# Mutating a minibinder against a Flammeovirga DUF481 protein

The target is a DUF481 domain-containing protein from Flammeovirga, or possibly one domain of it.

Target sequence: MKRILLFALTLALATITNAQSIKGVVLGEKYGHSTATITSLGGHRGEIKVFKDQDDIVYTAIFKSSTYLTTSKFETLKKNIEKYYDVKLKFNSRTNGYYTQKKDVLYSLRTTEYSNADNAGSSSPNFKFEFQISLINLAQDHLLYLRDSADVDF

Starting binder sequence: SEEAAERVVRVLAAAASGGLVDKKELKEALEESKNIDPEDAFDAASKYLSQISDPAERLLVLQRLHRLFPKAGSPKEALEALREIASKHL

All structures and binding outcomes here are computed predictions, and none has been tested by experiment.

## Step 1: A56->K + L60->Y

With these two mutations, the design ranks far worse than the start, and the model cannot place it reliably. Both positions lie on binder helix 4, where A56 rests against target Y99 and L60 against target Y99, L106 and S108. Larger side chains may not fit this strand surface, though either mutation could be responsible. The start remains the running best.

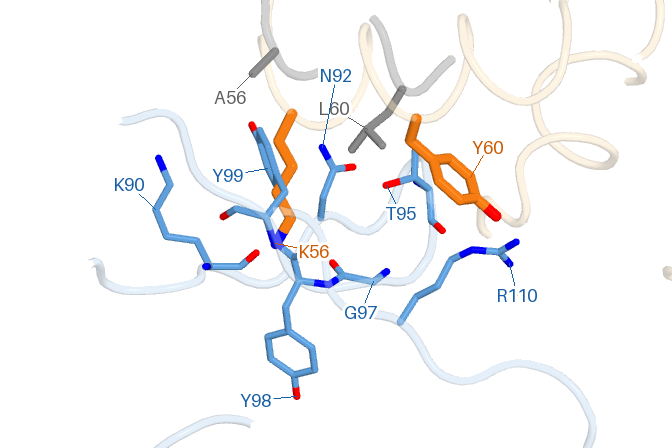
L60->Y and A56->K are laid onto the earlier pose near target T95, Y99 and R110, with old side chains gray, new ones orange and target residues blue. Only one of the repeated predictions is pictured each time, with dashes for its possible hydrogen bonds; the discussion ignores those that don't recur across predictions.

## Step 2: E28->R + R67->Q

This pair leaves the ranking about the same and is not kept. Position 28, on binder helix 2, has no steady target contact either way. Q67 removes a positive charge near target K64 but finds no lasting partner, and binder F42 loses its contact with target R147. Relieving that repulsion seems insufficient here.

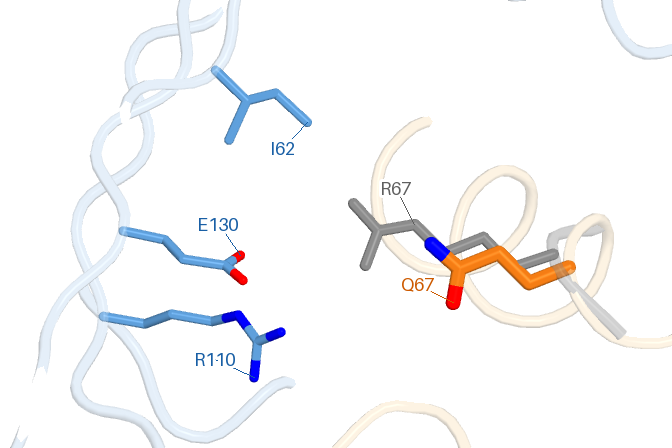
R67->Q is shown with target I62, R110 and E130.

## Step 3: I52->V + A56->F + L62->K + R64->K

By the model, this variant is far less likely to bind, and it has no dependable pose. In the running best, binder I52 touches target R94, L62 lies against target Q140, L143 and L144, and R64 hydrogen-bonds to the backbone of target T95. A lysine facing those leucines could be costly, as could a bulky ring beside target Y99, but the effects cannot be separated.

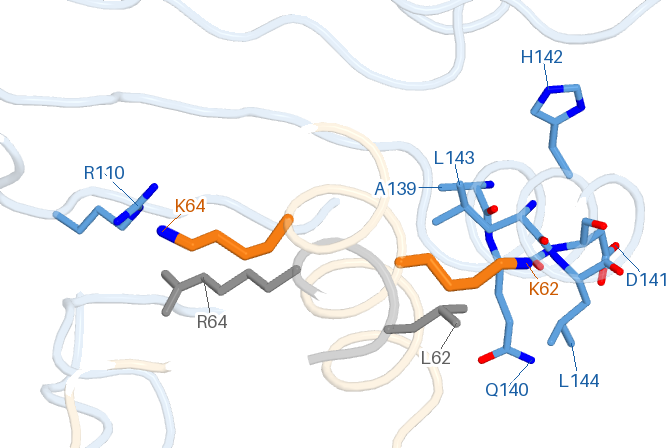
R64->K and L62->K are laid onto the earlier pose near target R110, Q140, L143 and L144.

## Step 4: P55->I + E57->K + L60->A + H66->M

These mutations rank far worse, leaving the binder's placement uncertain. Binder E57 normally forms a salt bridge with target R94 and a hydrogen bond with target N92, so lysine would probably turn attraction into repulsion. Alanine also removes most of the L60 side chain, and methionine replaces a histidine lying against target L143, L146 and R147. Binder P55 has only marginal contact to lose.

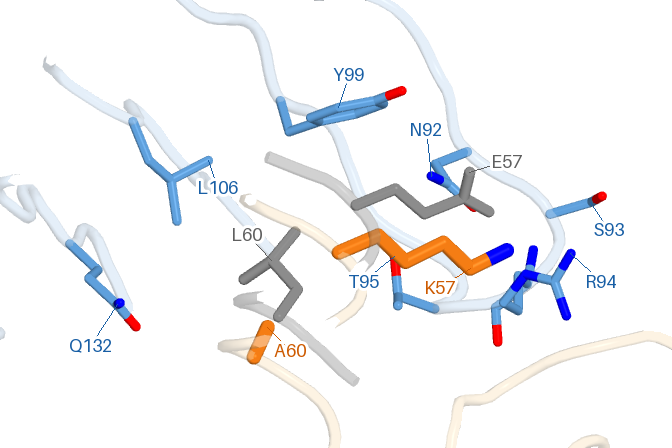
E57->K and L60->A are laid onto the earlier pose near target N92, R94, Y99 and L106.

## Step 5: G19->Q + F42->Y + V61->I + R64->M

Together, these are predicted to weaken binding greatly. Binder G19, in a loop, makes a backbone-to-backbone hydrogen bond with target R94; Q19 instead bonds to the backbone of target T95 and leans on target R110. The contacts at binder positions 42, 61 and 64 all become faint, and I52 leaves target R94. New contacts from binder S17, L20 and Y48 apparently do not compensate.

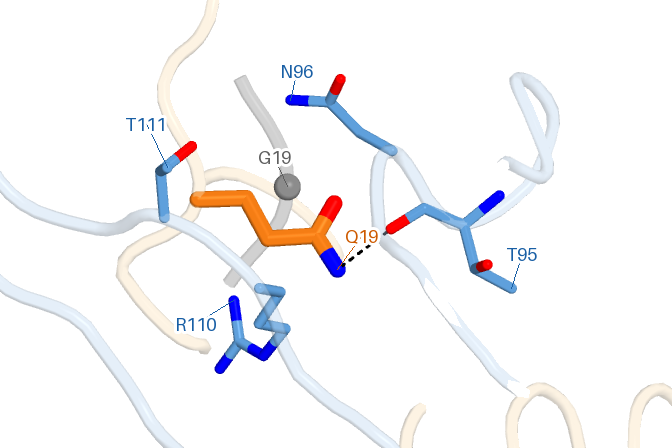
G19->Q is shown near target T95, N96 and R110, with the old binder laid onto the new pose.

## Step 6: S17->T + Q63->L + R64->Y + R67->Q

This combination ranks better and becomes the running best. Binder Y64 lies against target T95 and R110 as the arginine did, but without the like charge, and it hydrogen-bonds to target S108. L63 gives up the hydrogen bond to target Q132 and sits loosely in a partly nonpolar patch. Q67 now makes that bond and also touches target F51.

On binder helix 1, T17 hydrogen-bonds to the backbone of target R94, and its own backbone bonds to target R110. Less repulsion and new polar contacts plausibly outweigh the contacts lost at binder F42, Y48 and A56. No single mutation can take the credit, and Q67 brought no gain in step 2.

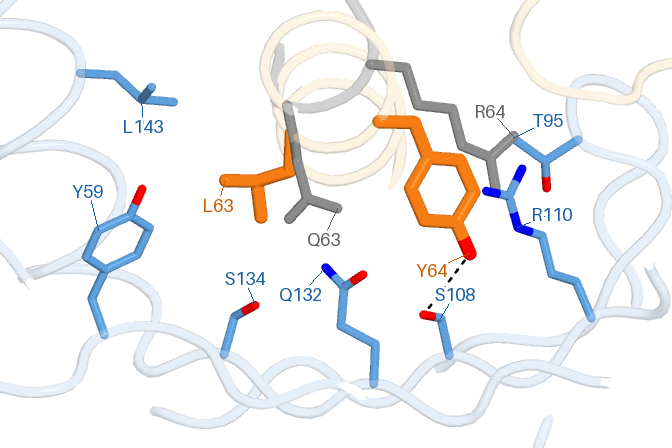
Q63->L and R64->Y are shown with target T95, S108, R110, Q132 and L143.

## Step 7: G19->Q + S74->P

The pair ranks far worse than the new running best. Binder position 74 has no steady target contact before or after. Q19 still bonds to the backbone of target R94, but binder L20 leaves target N96 and L62 leaves target L143. Both variants carrying Q19 fare badly, so this loop may need glycine's flexibility, although proline could also disturb the binder's fold.

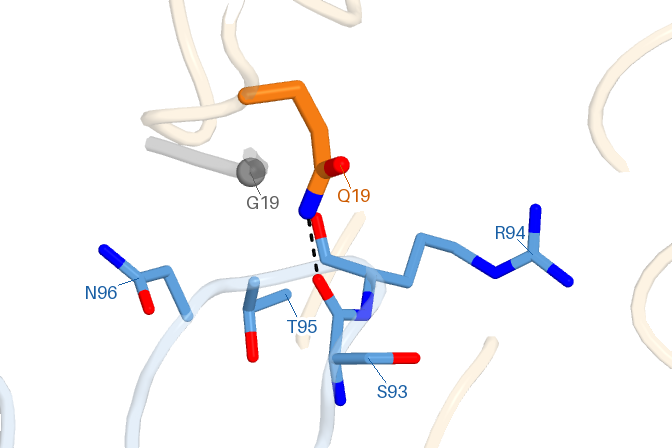
G19->Q is shown beside target S93, R94, T95 and N96.

## Step 8: T17->S + Y64->R + Q67->R + I85->V

This variant is less likely to bind, by the model. It undoes step 6 except for L63, and adds a mutation away from the interface. Binder S17 loses the threonine's hydrogen bonds, R64 again brings positive charge next to target R110, and R67 lacks the bond to target Q132. This suggests that T17, Y64 and Q67 have value as a group.

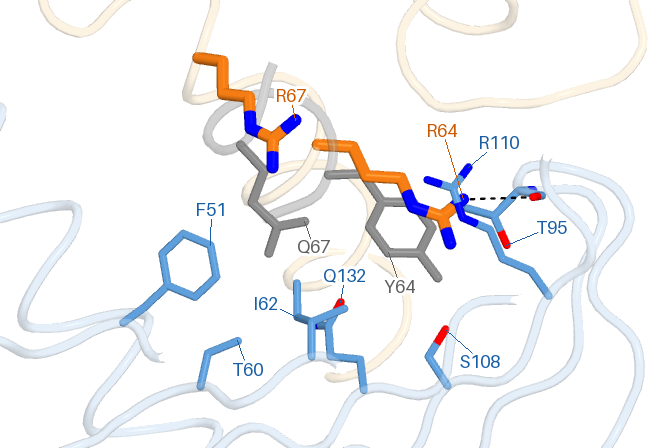
Y64->R and Q67->R are shown with target F51, T95, S108, R110 and Q132.

## Step 9: I52->T + L59->N + L60->M + L63->I

Predicted binding weakens greatly, and the binder adopts a different pose. Binder L59 normally fits between target L106, I136 and Q140; N59 instead touches target Y99 and L106 and bonds to Q132. M60 moves to target T95, I63 only grazes target R110, and T52 loses target R94. The original nonpolar side chains probably help hold helix 4 in position.

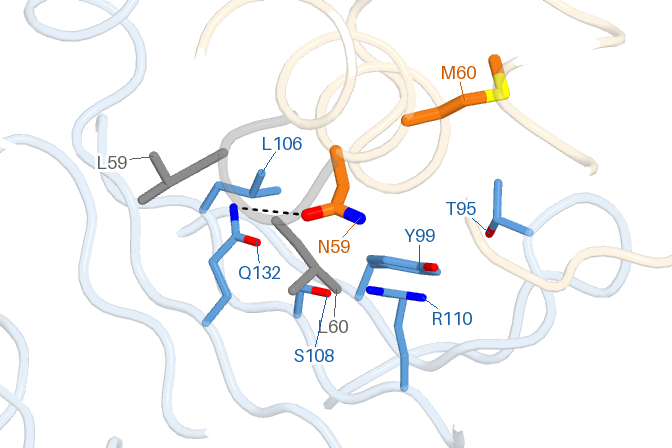
L59->N and L60->M are shown near target T95, Y99, L106 and Q132, with the old binder laid onto the new pose.

## Step 10: E57->M + L63->M

The two methionines rank far worse. Binder M57 still touches target N92, R94 and Y99, but it cannot form the salt bridge. M63 reaches target T60, while binder L59, L60 and Q67 lose their contacts with target L106, Y99 and Q132, respectively. Either the missing charge or a reseated helix could explain the drop.

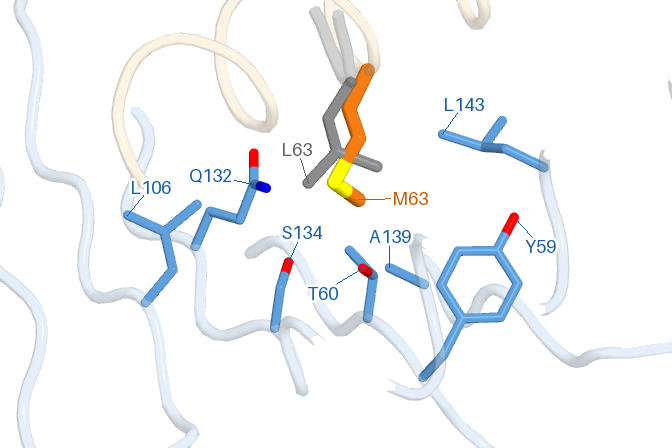
L63->M is shown with target Y59, T60, L106, Q132 and L143.

## Step 11: A56->N + E57->R + L59->I + Q67->K

The model finds this design far less likely to bind and gives it no reliable pose. As in step 4, a positive residue replaces the binder glutamate that pairs with target R94. Position 56 again grows beside target Y99, and the contacts of binder L59 and Q67 are put at risk. Charge reversal is a plausible cause, but it is not isolated.

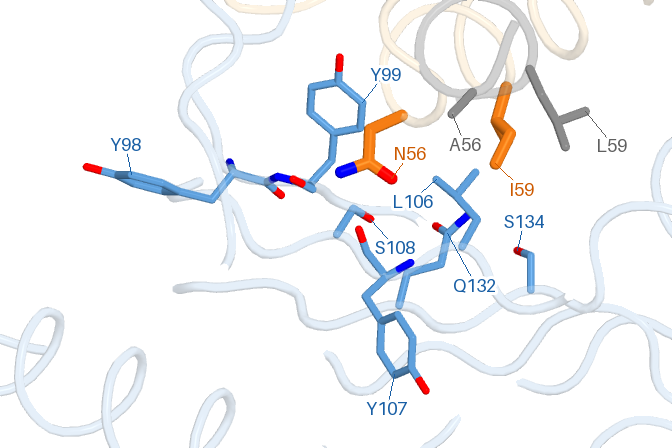
L59->I and A56->N are laid onto the earlier pose near target Y99, L106, S108 and Q132.

## Step 12: I52->M + Y64->F

These conservative mutations rank worse. Binder M52 keeps the contact with target R94, and F64 stays against target T95 and R110. Without a hydroxyl, however, the ring cannot bond to target S108. That is the clearest loss and may account for the result, even though binder D54 gains a salt bridge with target K90.

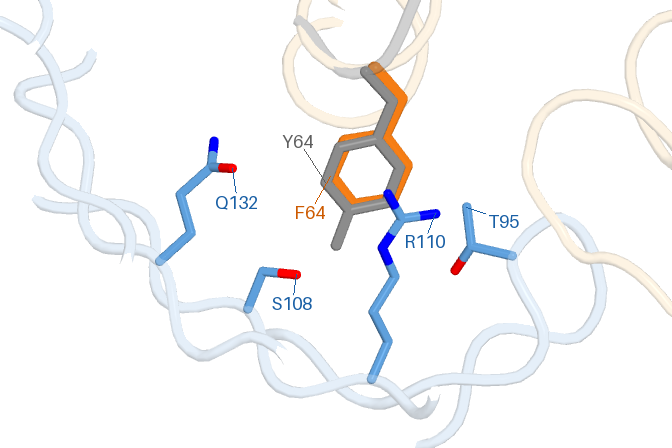
Y64->F is shown with target T95, S108, R110 and Q132.

## Step 13: P55->K + H66->Y

Binding is predicted to weaken with this pair. Neither residue at binder position 55 contacts the target steadily. Y66 keeps the histidine's contact with target L143 and extends to L146, so the contacts do not explain the decline.

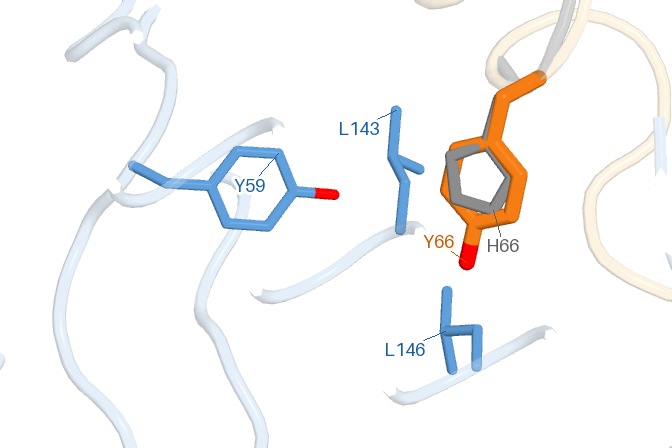
H66->Y is shown with target Y59, L143 and L146.

## Step 14: G18->L + Y48->E

The variant ranks far worse, and its pose shifts. Binder G18 lies lightly against target R94, T95, N96 and R110, whereas L18 ends up brushing target R147. E48, on binder helix 3, gains a salt bridge with target R94, but binder T17, L20 and L62 lose contacts. The loop may have no room for leucine, a cost the new charge pair would not repay.

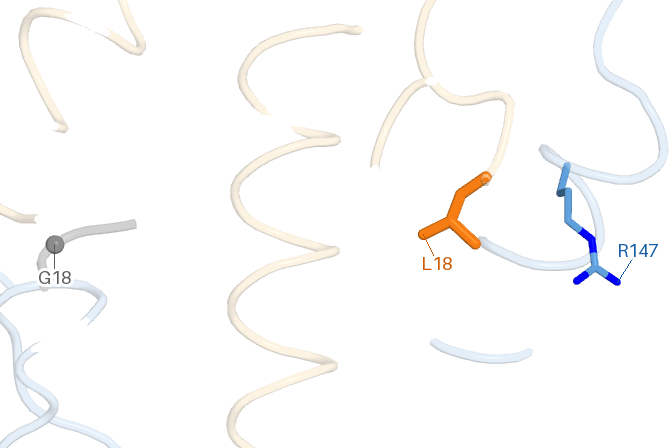
G18->L is shown near target R147, with the old binder laid onto the new pose.

## Step 15: L20->A + L59->F + L62->M + L63->D

Replacing these leucines makes binding far less likely, by the model. Binder F59 and M62 retain their predecessors' contacts, but A20 no longer reaches target N96. D63 bonds to target Q132, while binder Q67 loses both Q132 and F51. Aspartate may compete for that partner while placing a charge in partly nonpolar surroundings.

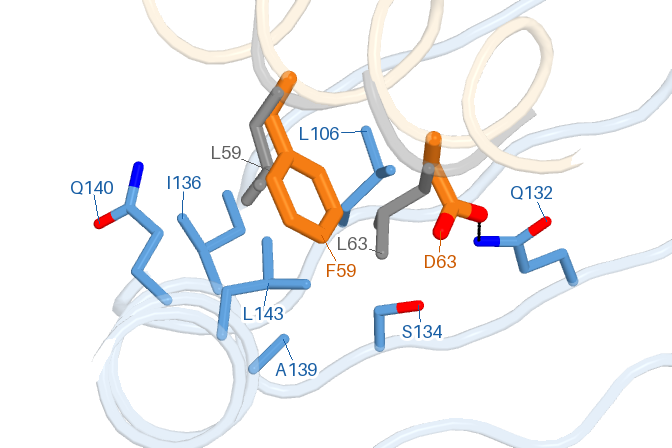
L59->F and L63->D are shown with target L106, Q132, I136, A139 and Q140.

## Step 16: N35->Q + I85->A

This design ranks better and is carried forward as the running best. Position 35 on binder helix 2 and position 85 on helix 5 make no steady target contact before or after, so contacts offer no explanation. Glutamine and alanine both favor helices, and an effect on the binder's own fold is possible.

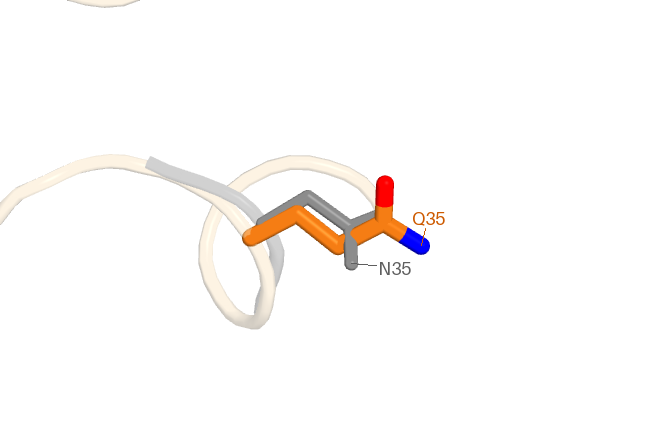
N35->Q is shown with the old binder laid onto the new pose and no target residue close enough to draw.

## Step 17: H66->Y + F69->L

The pair ranks worse and is dropped. Binder Y66 again touches target L143 and L146, while loop position 69 has no steady contact either way. Tyrosine at 66 has now accompanied a decline with two different partners, which hints that histidine is preferred, though the contacts do not show why.

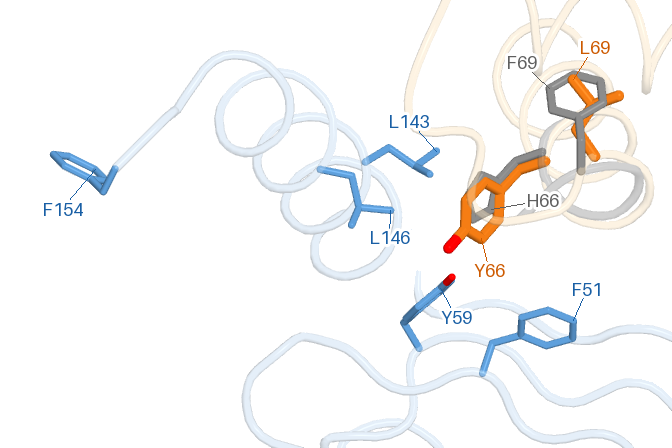
H66->Y and F69->L are shown with target F51, Y59, L143, L146 and F154.

## The resulting design

The overall best comes from step 16 and carries S17->T + N35->Q + Q63->L + R64->Y + R67->Q + I85->A. It ranks far better than the start, and the model is confident in its interface.

Final binder sequence: SEEAAERVVRVLAAAATGGLVDKKELKEALEESKQIDPEDAFDAASKYLSQISDPAERLLVLLYLHQLFPKAGSPKEALEALREAASKHL

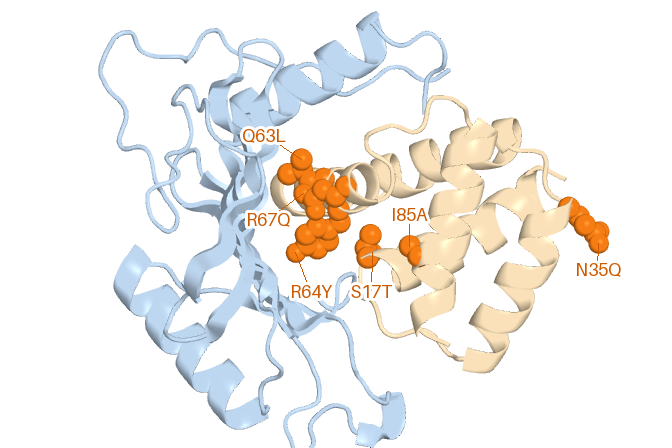
The whole final complex is shown with the target pale blue, the binder pale orange and the side chains that differ from the start as orange spheres.

## What the predictions favor

Binder helix 4 carries most of the interface. The predictions favor leucines at 59, 60 and 62, facing target Y99, L106, I136 and L143, with another loosely seated at 63 and a small alanine at 56. Polar partners surround this core: binder D54 bonds to target Y99, E57 pairs with target R94, and Q67 bonds to target Q132. Position 64 appears to want an uncharged ring with a hydroxyl, lying against target R110 and bonding to S108. At 66, histidine is favored over tyrosine.

Outside that helix, the favored design has binder T17 and L20 near target R110 and N96, glycines at 18 and 19, and I52 against target R94. Binder F42 and P75 touch the target's tail, V152 to F154.

The predictions argue against positive charge facing target R94 or R110, enlarging binder positions 18, 19 or 56, and putting polar or charged residues in place of the core leucines. Because every step combines mutations, these preferences are inferences, firmest where a pattern recurs.